The target was the abasic site processing protein from Microbacteriaceae.

Target sequence: MCGRFVVKDNTEGLLPDLFTGDFAGMRPNFNVAPSSPVTVVRERDGERSAPMVHWGFVPVWAKDFKKQRPQPINARIETVASSPMFRKAFATSRVLIPAAGYYEWTVTETGKQPHFIYESDAALAMAGIVSAWPDPSKAEDDPEKWRLSTAIITRDSHVRKGRHRGVGAR

Starting binder sequence: GINISFNDKTQILHITDENGKKSEYPFKDMSKEIQAHVLEMHKDLVYIMETGKTSEETHNRIESDARQIVALLKAAQ

All structures and binding outcomes described here were computed, and none was measured.

The first step combined E18K, I48Q and I62F, which rendered the binder less sticky in the prediction. Lys18 removed a like-charge pairing with the target's Glu119 but gave up hydrogen bonds to its Ser120. On the binder's helices, Gln48 still lay against target Tyr103, while Phe62 lost the hold that isoleucine had on target Tyr103 and Phe116, perhaps through excess bulk. The starting design remained the current lead.

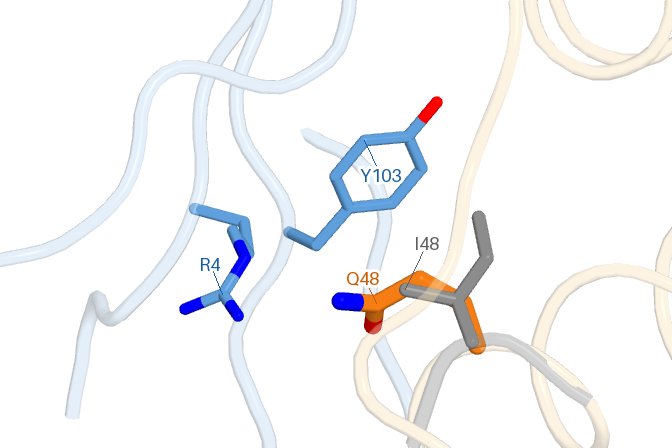
I48Q beside target Arg4 and Tyr103, with the old side chain gray, the new one orange and target residues blue. Each close-up shows one of several predicted models, with close polar atoms joined by dashes; only those that persist from model to model count as bonds in the text.

As far as predicted binding went, the next pair, G1S and T54N, was beneficial, and both were kept. Ser1 preserved the backbone hydrogen bond to target Glu119. In the loop between the binder's helices, Thr54 had only rested on target Asn31; Asn54 also reached Phe30, hydrogen-bonding to its backbone and to Tyr103. The longer-reaching amide was the likelier contributor, though it was not tested alone.

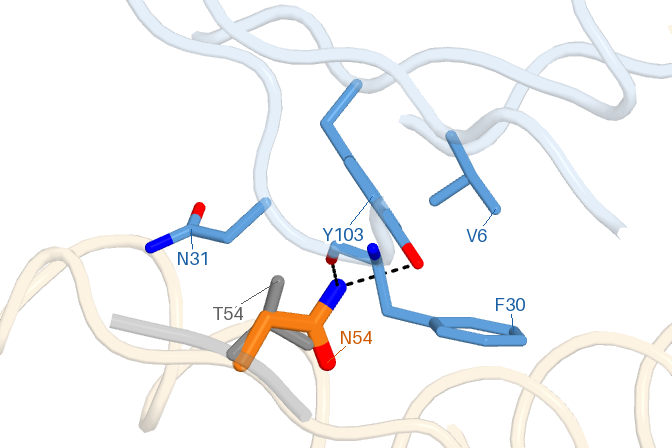
T54N with target Phe30, Asn31 and Tyr103.

Next came N7S, M49D and H59I, and the computed verdict was a heavy loss. The shorter Ser7 gave up a hydrogen bond to target Gln113. Asp49 formed a salt bridge with target Lys112, but left Pro114 and put a charge against Trp105. Ile59 lost histidine's contact with target Phe116 and its hydrogen bond to Tyr103. Any of these could have contributed, and all were dropped.

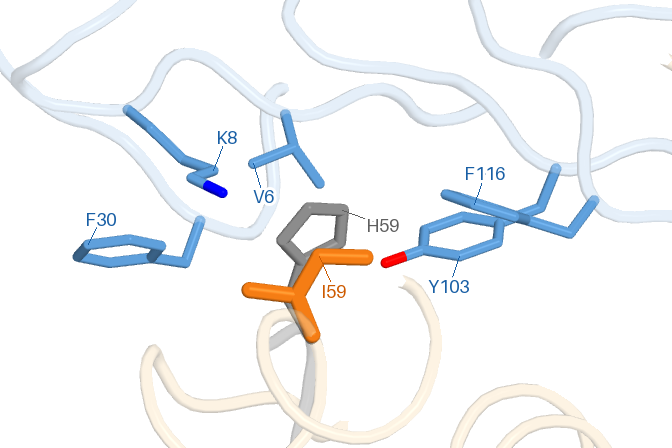
H59I among target Val6, Phe30, Tyr103 and Phe116.

In the model, N54K with V70A made the binder much less sticky than the current lead. Lys54 touched target Asn31 and Tyr103, but lacked asparagine's hydrogen bonds to Phe30 and Tyr103. Binder position 70, in the second helix, only grazed target Tyr118 either way, so any cost there may have come through the binder's own packing. Neither was retained.

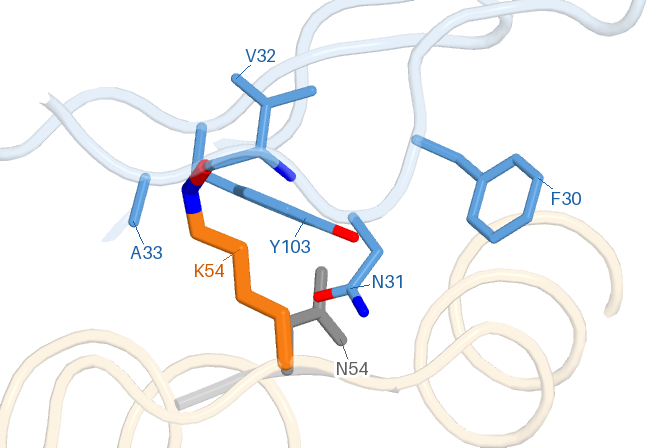
N54K near target Phe30, Asn31 and Tyr103, with the old binder laid onto the new pose.

For modelled binding, K22F was neutral and was not adopted. In the binder's third strand, lysine had made no lasting contact and phenylalanine merely brushed target Arg160, presumably too peripheral a touch to matter.

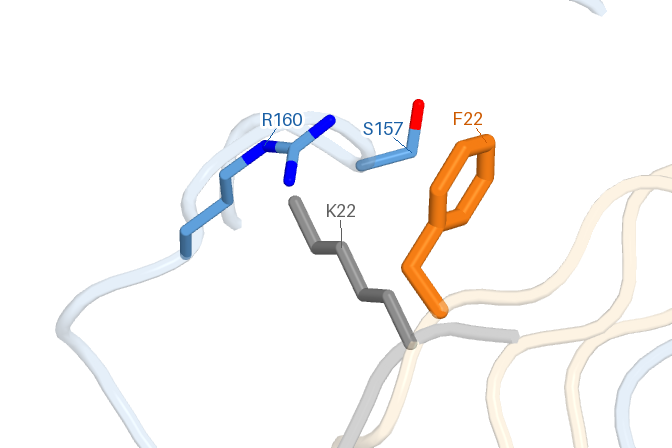
K22F near target Ser157 and Arg160.

The following step tried F6D and N60D, for a large predicted loss, and was discarded. Asp60 turned a hydrogen bond with target Lys8 into a salt bridge, which looked reasonable. Asp6, however, replaced a ring in the binder's first strand that hardly met the target, and binder Ile2 switched its backbone pairing from target Tyr118 to Phe116. That slippage suggested Phe6 had been holding the strand in place.

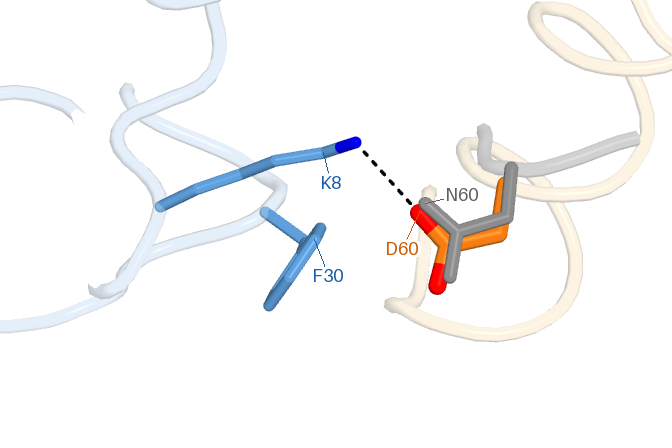
N60D with target Lys8 and Phe30.

H59F, on its own, made the binder stickier in the calculation and entered the current lead. In the second helix, histidine had sat against target Val6, Phe30 and Phe116 while hydrogen-bonding to Tyr103. Phenylalanine gave up that bond, kept the packing and extended it to Lys8. This largely hydrophobic pocket apparently valued a nonpolar ring above the hydrogen bond.

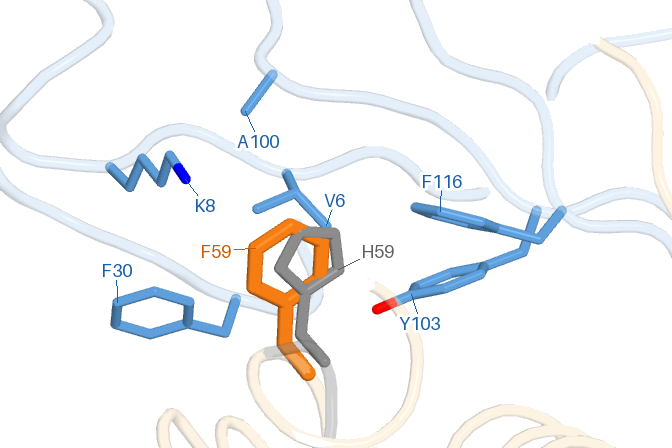
H59F among target Val6, Lys8, Phe30, Tyr103 and Phe116.

Where predicted binding was concerned, V46F, M49F and N54Q together were strongly detrimental and were set aside. Phe46 gained packing on target Pro114, and Gln54 added a hydrogen bond to Tyr103. But whereas binder Met49 had spanned target Tyr103, Glu104, Trp105 and Pro114, Phe49 met only Trp105 and Lys112. A rigid ring may have followed that surface less well than methionine, though the blame could not be separated.

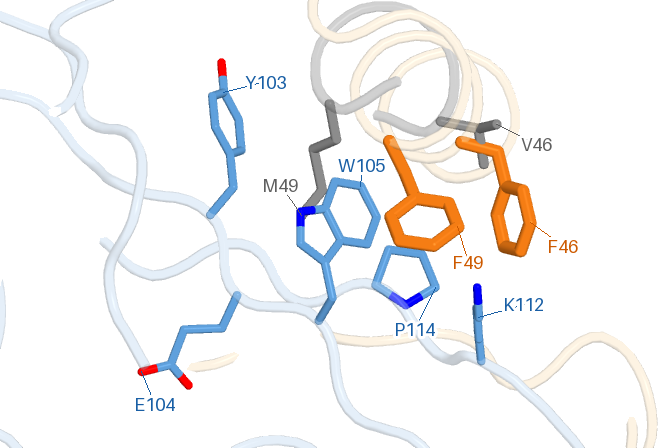
M49F and V46F beside target Tyr103, Trp105, Lys112 and Pro114.

Then came E56L and A66K, both in the second helix; the computed result was a steep loss, and the current lead stood. Leu56 still lay on target Phe30, and Lys66 on Phe116 and Tyr118, so the contact partners explained little. Placing a charge against those two rings may have been costly, and binder Ser5, Glu18 and Ile48 each lost a hydrogen bond.

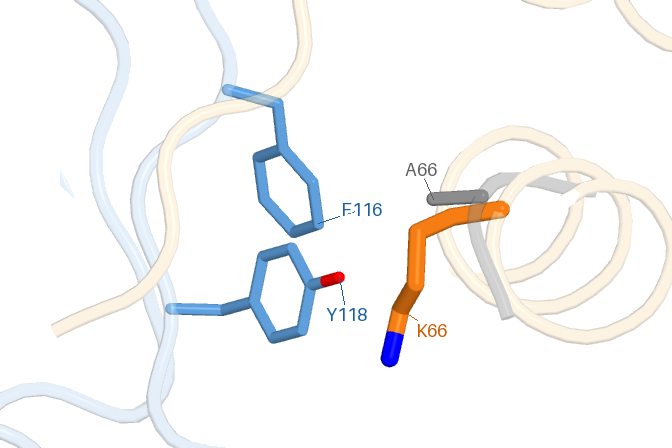
A66K against target Phe116 and Tyr118.

F6Y left the binder less sticky in the model and was rejected. Both rings only skimmed target Gln113 and Pro114, so the interface offered no explanation. The added hydroxyl may have been unwelcome within the binder's own fold.

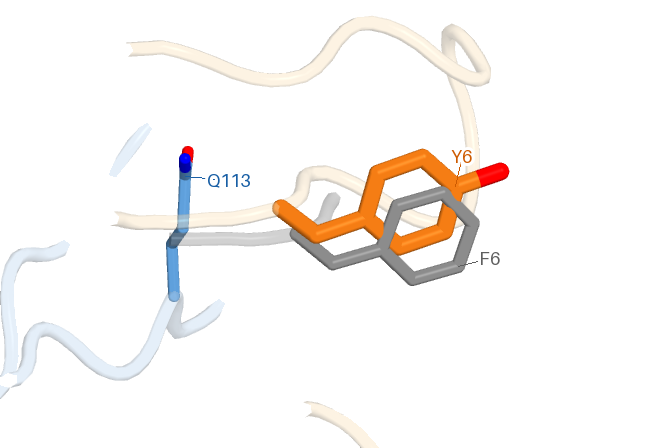
F6Y near target Gln113.

In terms of expected binding, F59Y with R67K was detrimental, and neither was carried forward. Tyr59 found a hydrogen bond to the backbone of target Ala100 but lost contact with Lys8. Lys67 stayed on target Tyr118, yet lacked the hydrogen bonds that arginine's guanidinium had made to the Glu119 and Ser120 backbone. Either change might have been responsible.

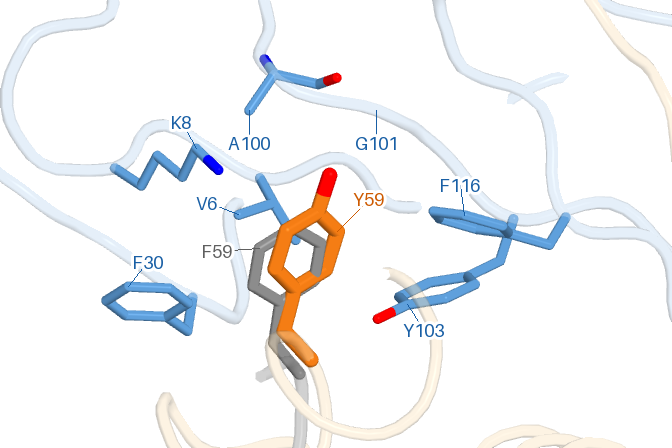
F59Y among target Val6, Lys8, Phe30, Ala100 and Phe116.

The next step brought I2M, I48L and I62V, and the predicted verdict was a gain, so all three joined the current lead. Met2 kept the strand pairing with target Tyr118, Leu48 stayed on Tyr103, and Val62 stayed on Phe116. Binder Phe59 now also reached target Tyr103. With contacts so similar, a subtly better hydrophobic fit was only a guess.

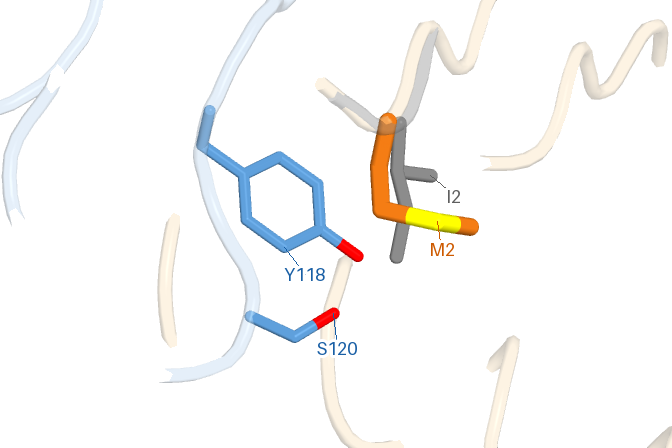
I2M beside target Tyr118 and Ser120.

In the prediction, F6L, G52L and F59Y rendered the binder less sticky, and they were not kept. Leu6 and the loop residue Leu52 made only glancing contacts, like their predecessors, and Tyr59 met the same target residues as phenylalanine. The cost may have lain in a smaller core residue, a stiffer loop or a hydroxyl in the pocket; the contacts did not settle it.

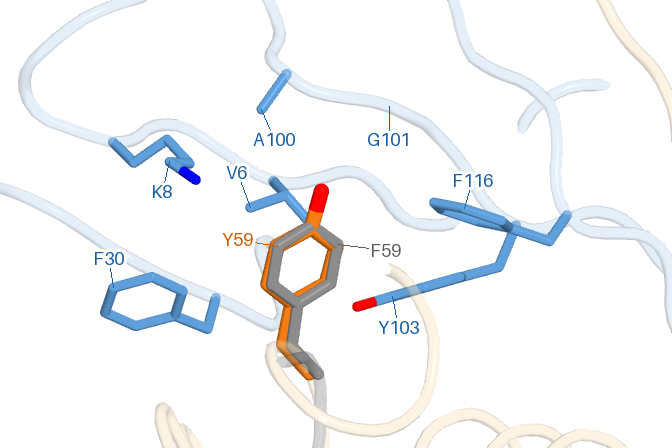
F59Y among target Val6, Phe30, Tyr103 and Phe116.

As for modelled binding, E56R with A66L was beneficial and became part of the current lead. Arg56 kept glutamate's packing on target Phe30 and added a salt bridge to Asp9, plausibly a better match for that acidic spot. Leu66 rested on target Tyr118, although it and binder Ile4 and Val62 all lost touch with Phe116. The salt bridge was the more evident explanation, but was not isolated.

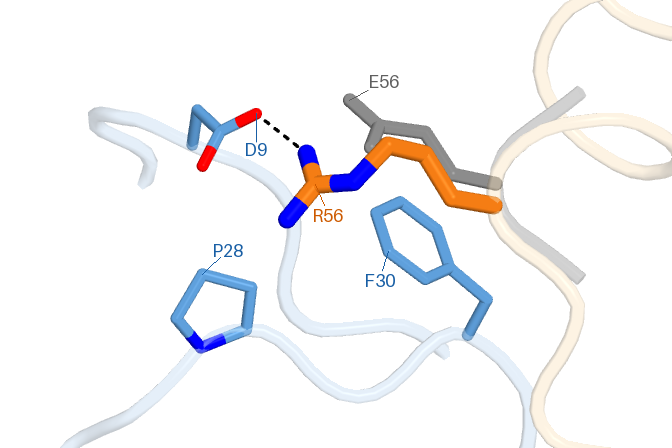
E56R with target Asp9, Pro28 and Phe30.

S1M followed, with no real change in predicted binding, and serine stayed. Met1 traded serine's side-chain hydrogen bond to target Glu119 for packing on Ile117, Glu119 and Leu124, keeping the backbone bond. At the binder's terminus, the exchange seemed to come out even.

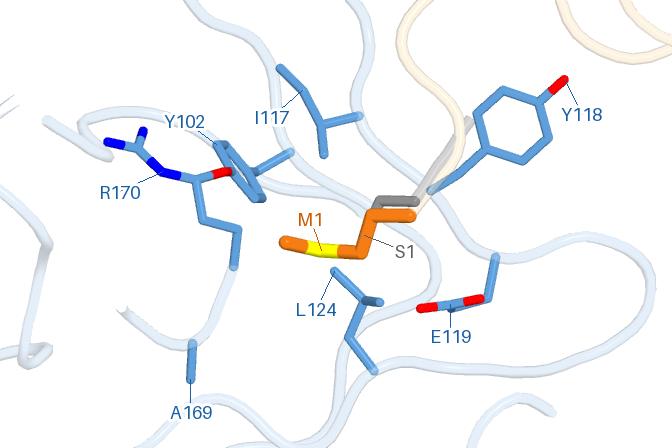
S1M near target Ile117, Glu119 and Leu124.

The best design carried G1S, I2M, I48L, T54N, E56R, H59F, I62V and A66L. It was predicted to bind far better than the starting design, with a confidently modelled interface.

Final binder sequence: SMNISFNDKTQILHITDENGKKSEYPFKDMSKEIQAHVLEMHKDLVYLMETGKNSRETFNRVESDLRQIVALLKAAQ

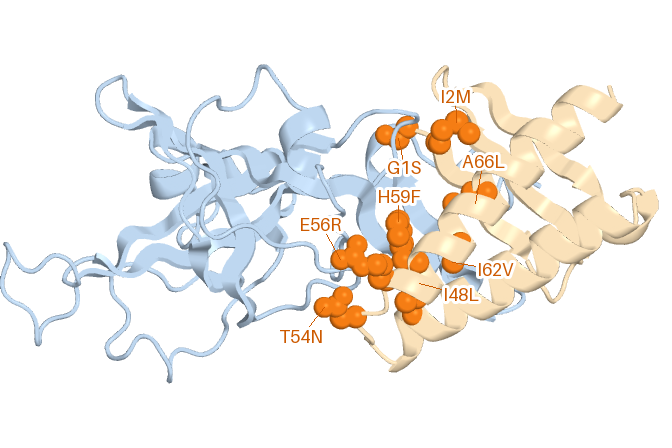
The final complex, with the target pale blue, the binder pale orange and the side chains that differ from the start as orange spheres.

Taken together, the predictions favored a binder whose first strand ran along the target's Gln113 to Tyr118, with Met2 pairing to the backbone and polar Asn3, Ser5 and Asn7 hydrogen-bonding alongside. On the first helix they favored nonpolar Leu45 and Leu48 and flexible Met49 over the target's Tyr103, Trp105 and Pro114, followed by Asn54 in the loop to bond with its Phe30 backbone. On the second helix, the best-supported choice was Phe59, a plain aromatic ring among target Val6, Phe30 and Phe116. Around it they favored Arg56 opposite target Asp9, Glu63 opposite Lys8, a modest aliphatic residue at binder position 62 and leucine at 66.

The predictions argued against replacing the binder's Phe6, despite its scant target contact. Less firmly, since these came in combinations, they disfavored charges at binder positions 49 and 66, bulky rings at 49 and 62, longer side chains at 54, lysine at 67, and isoleucine or tyrosine at 59. Extra hydrophobic bulk at peripheral positions 1 and 22 brought no predicted benefit.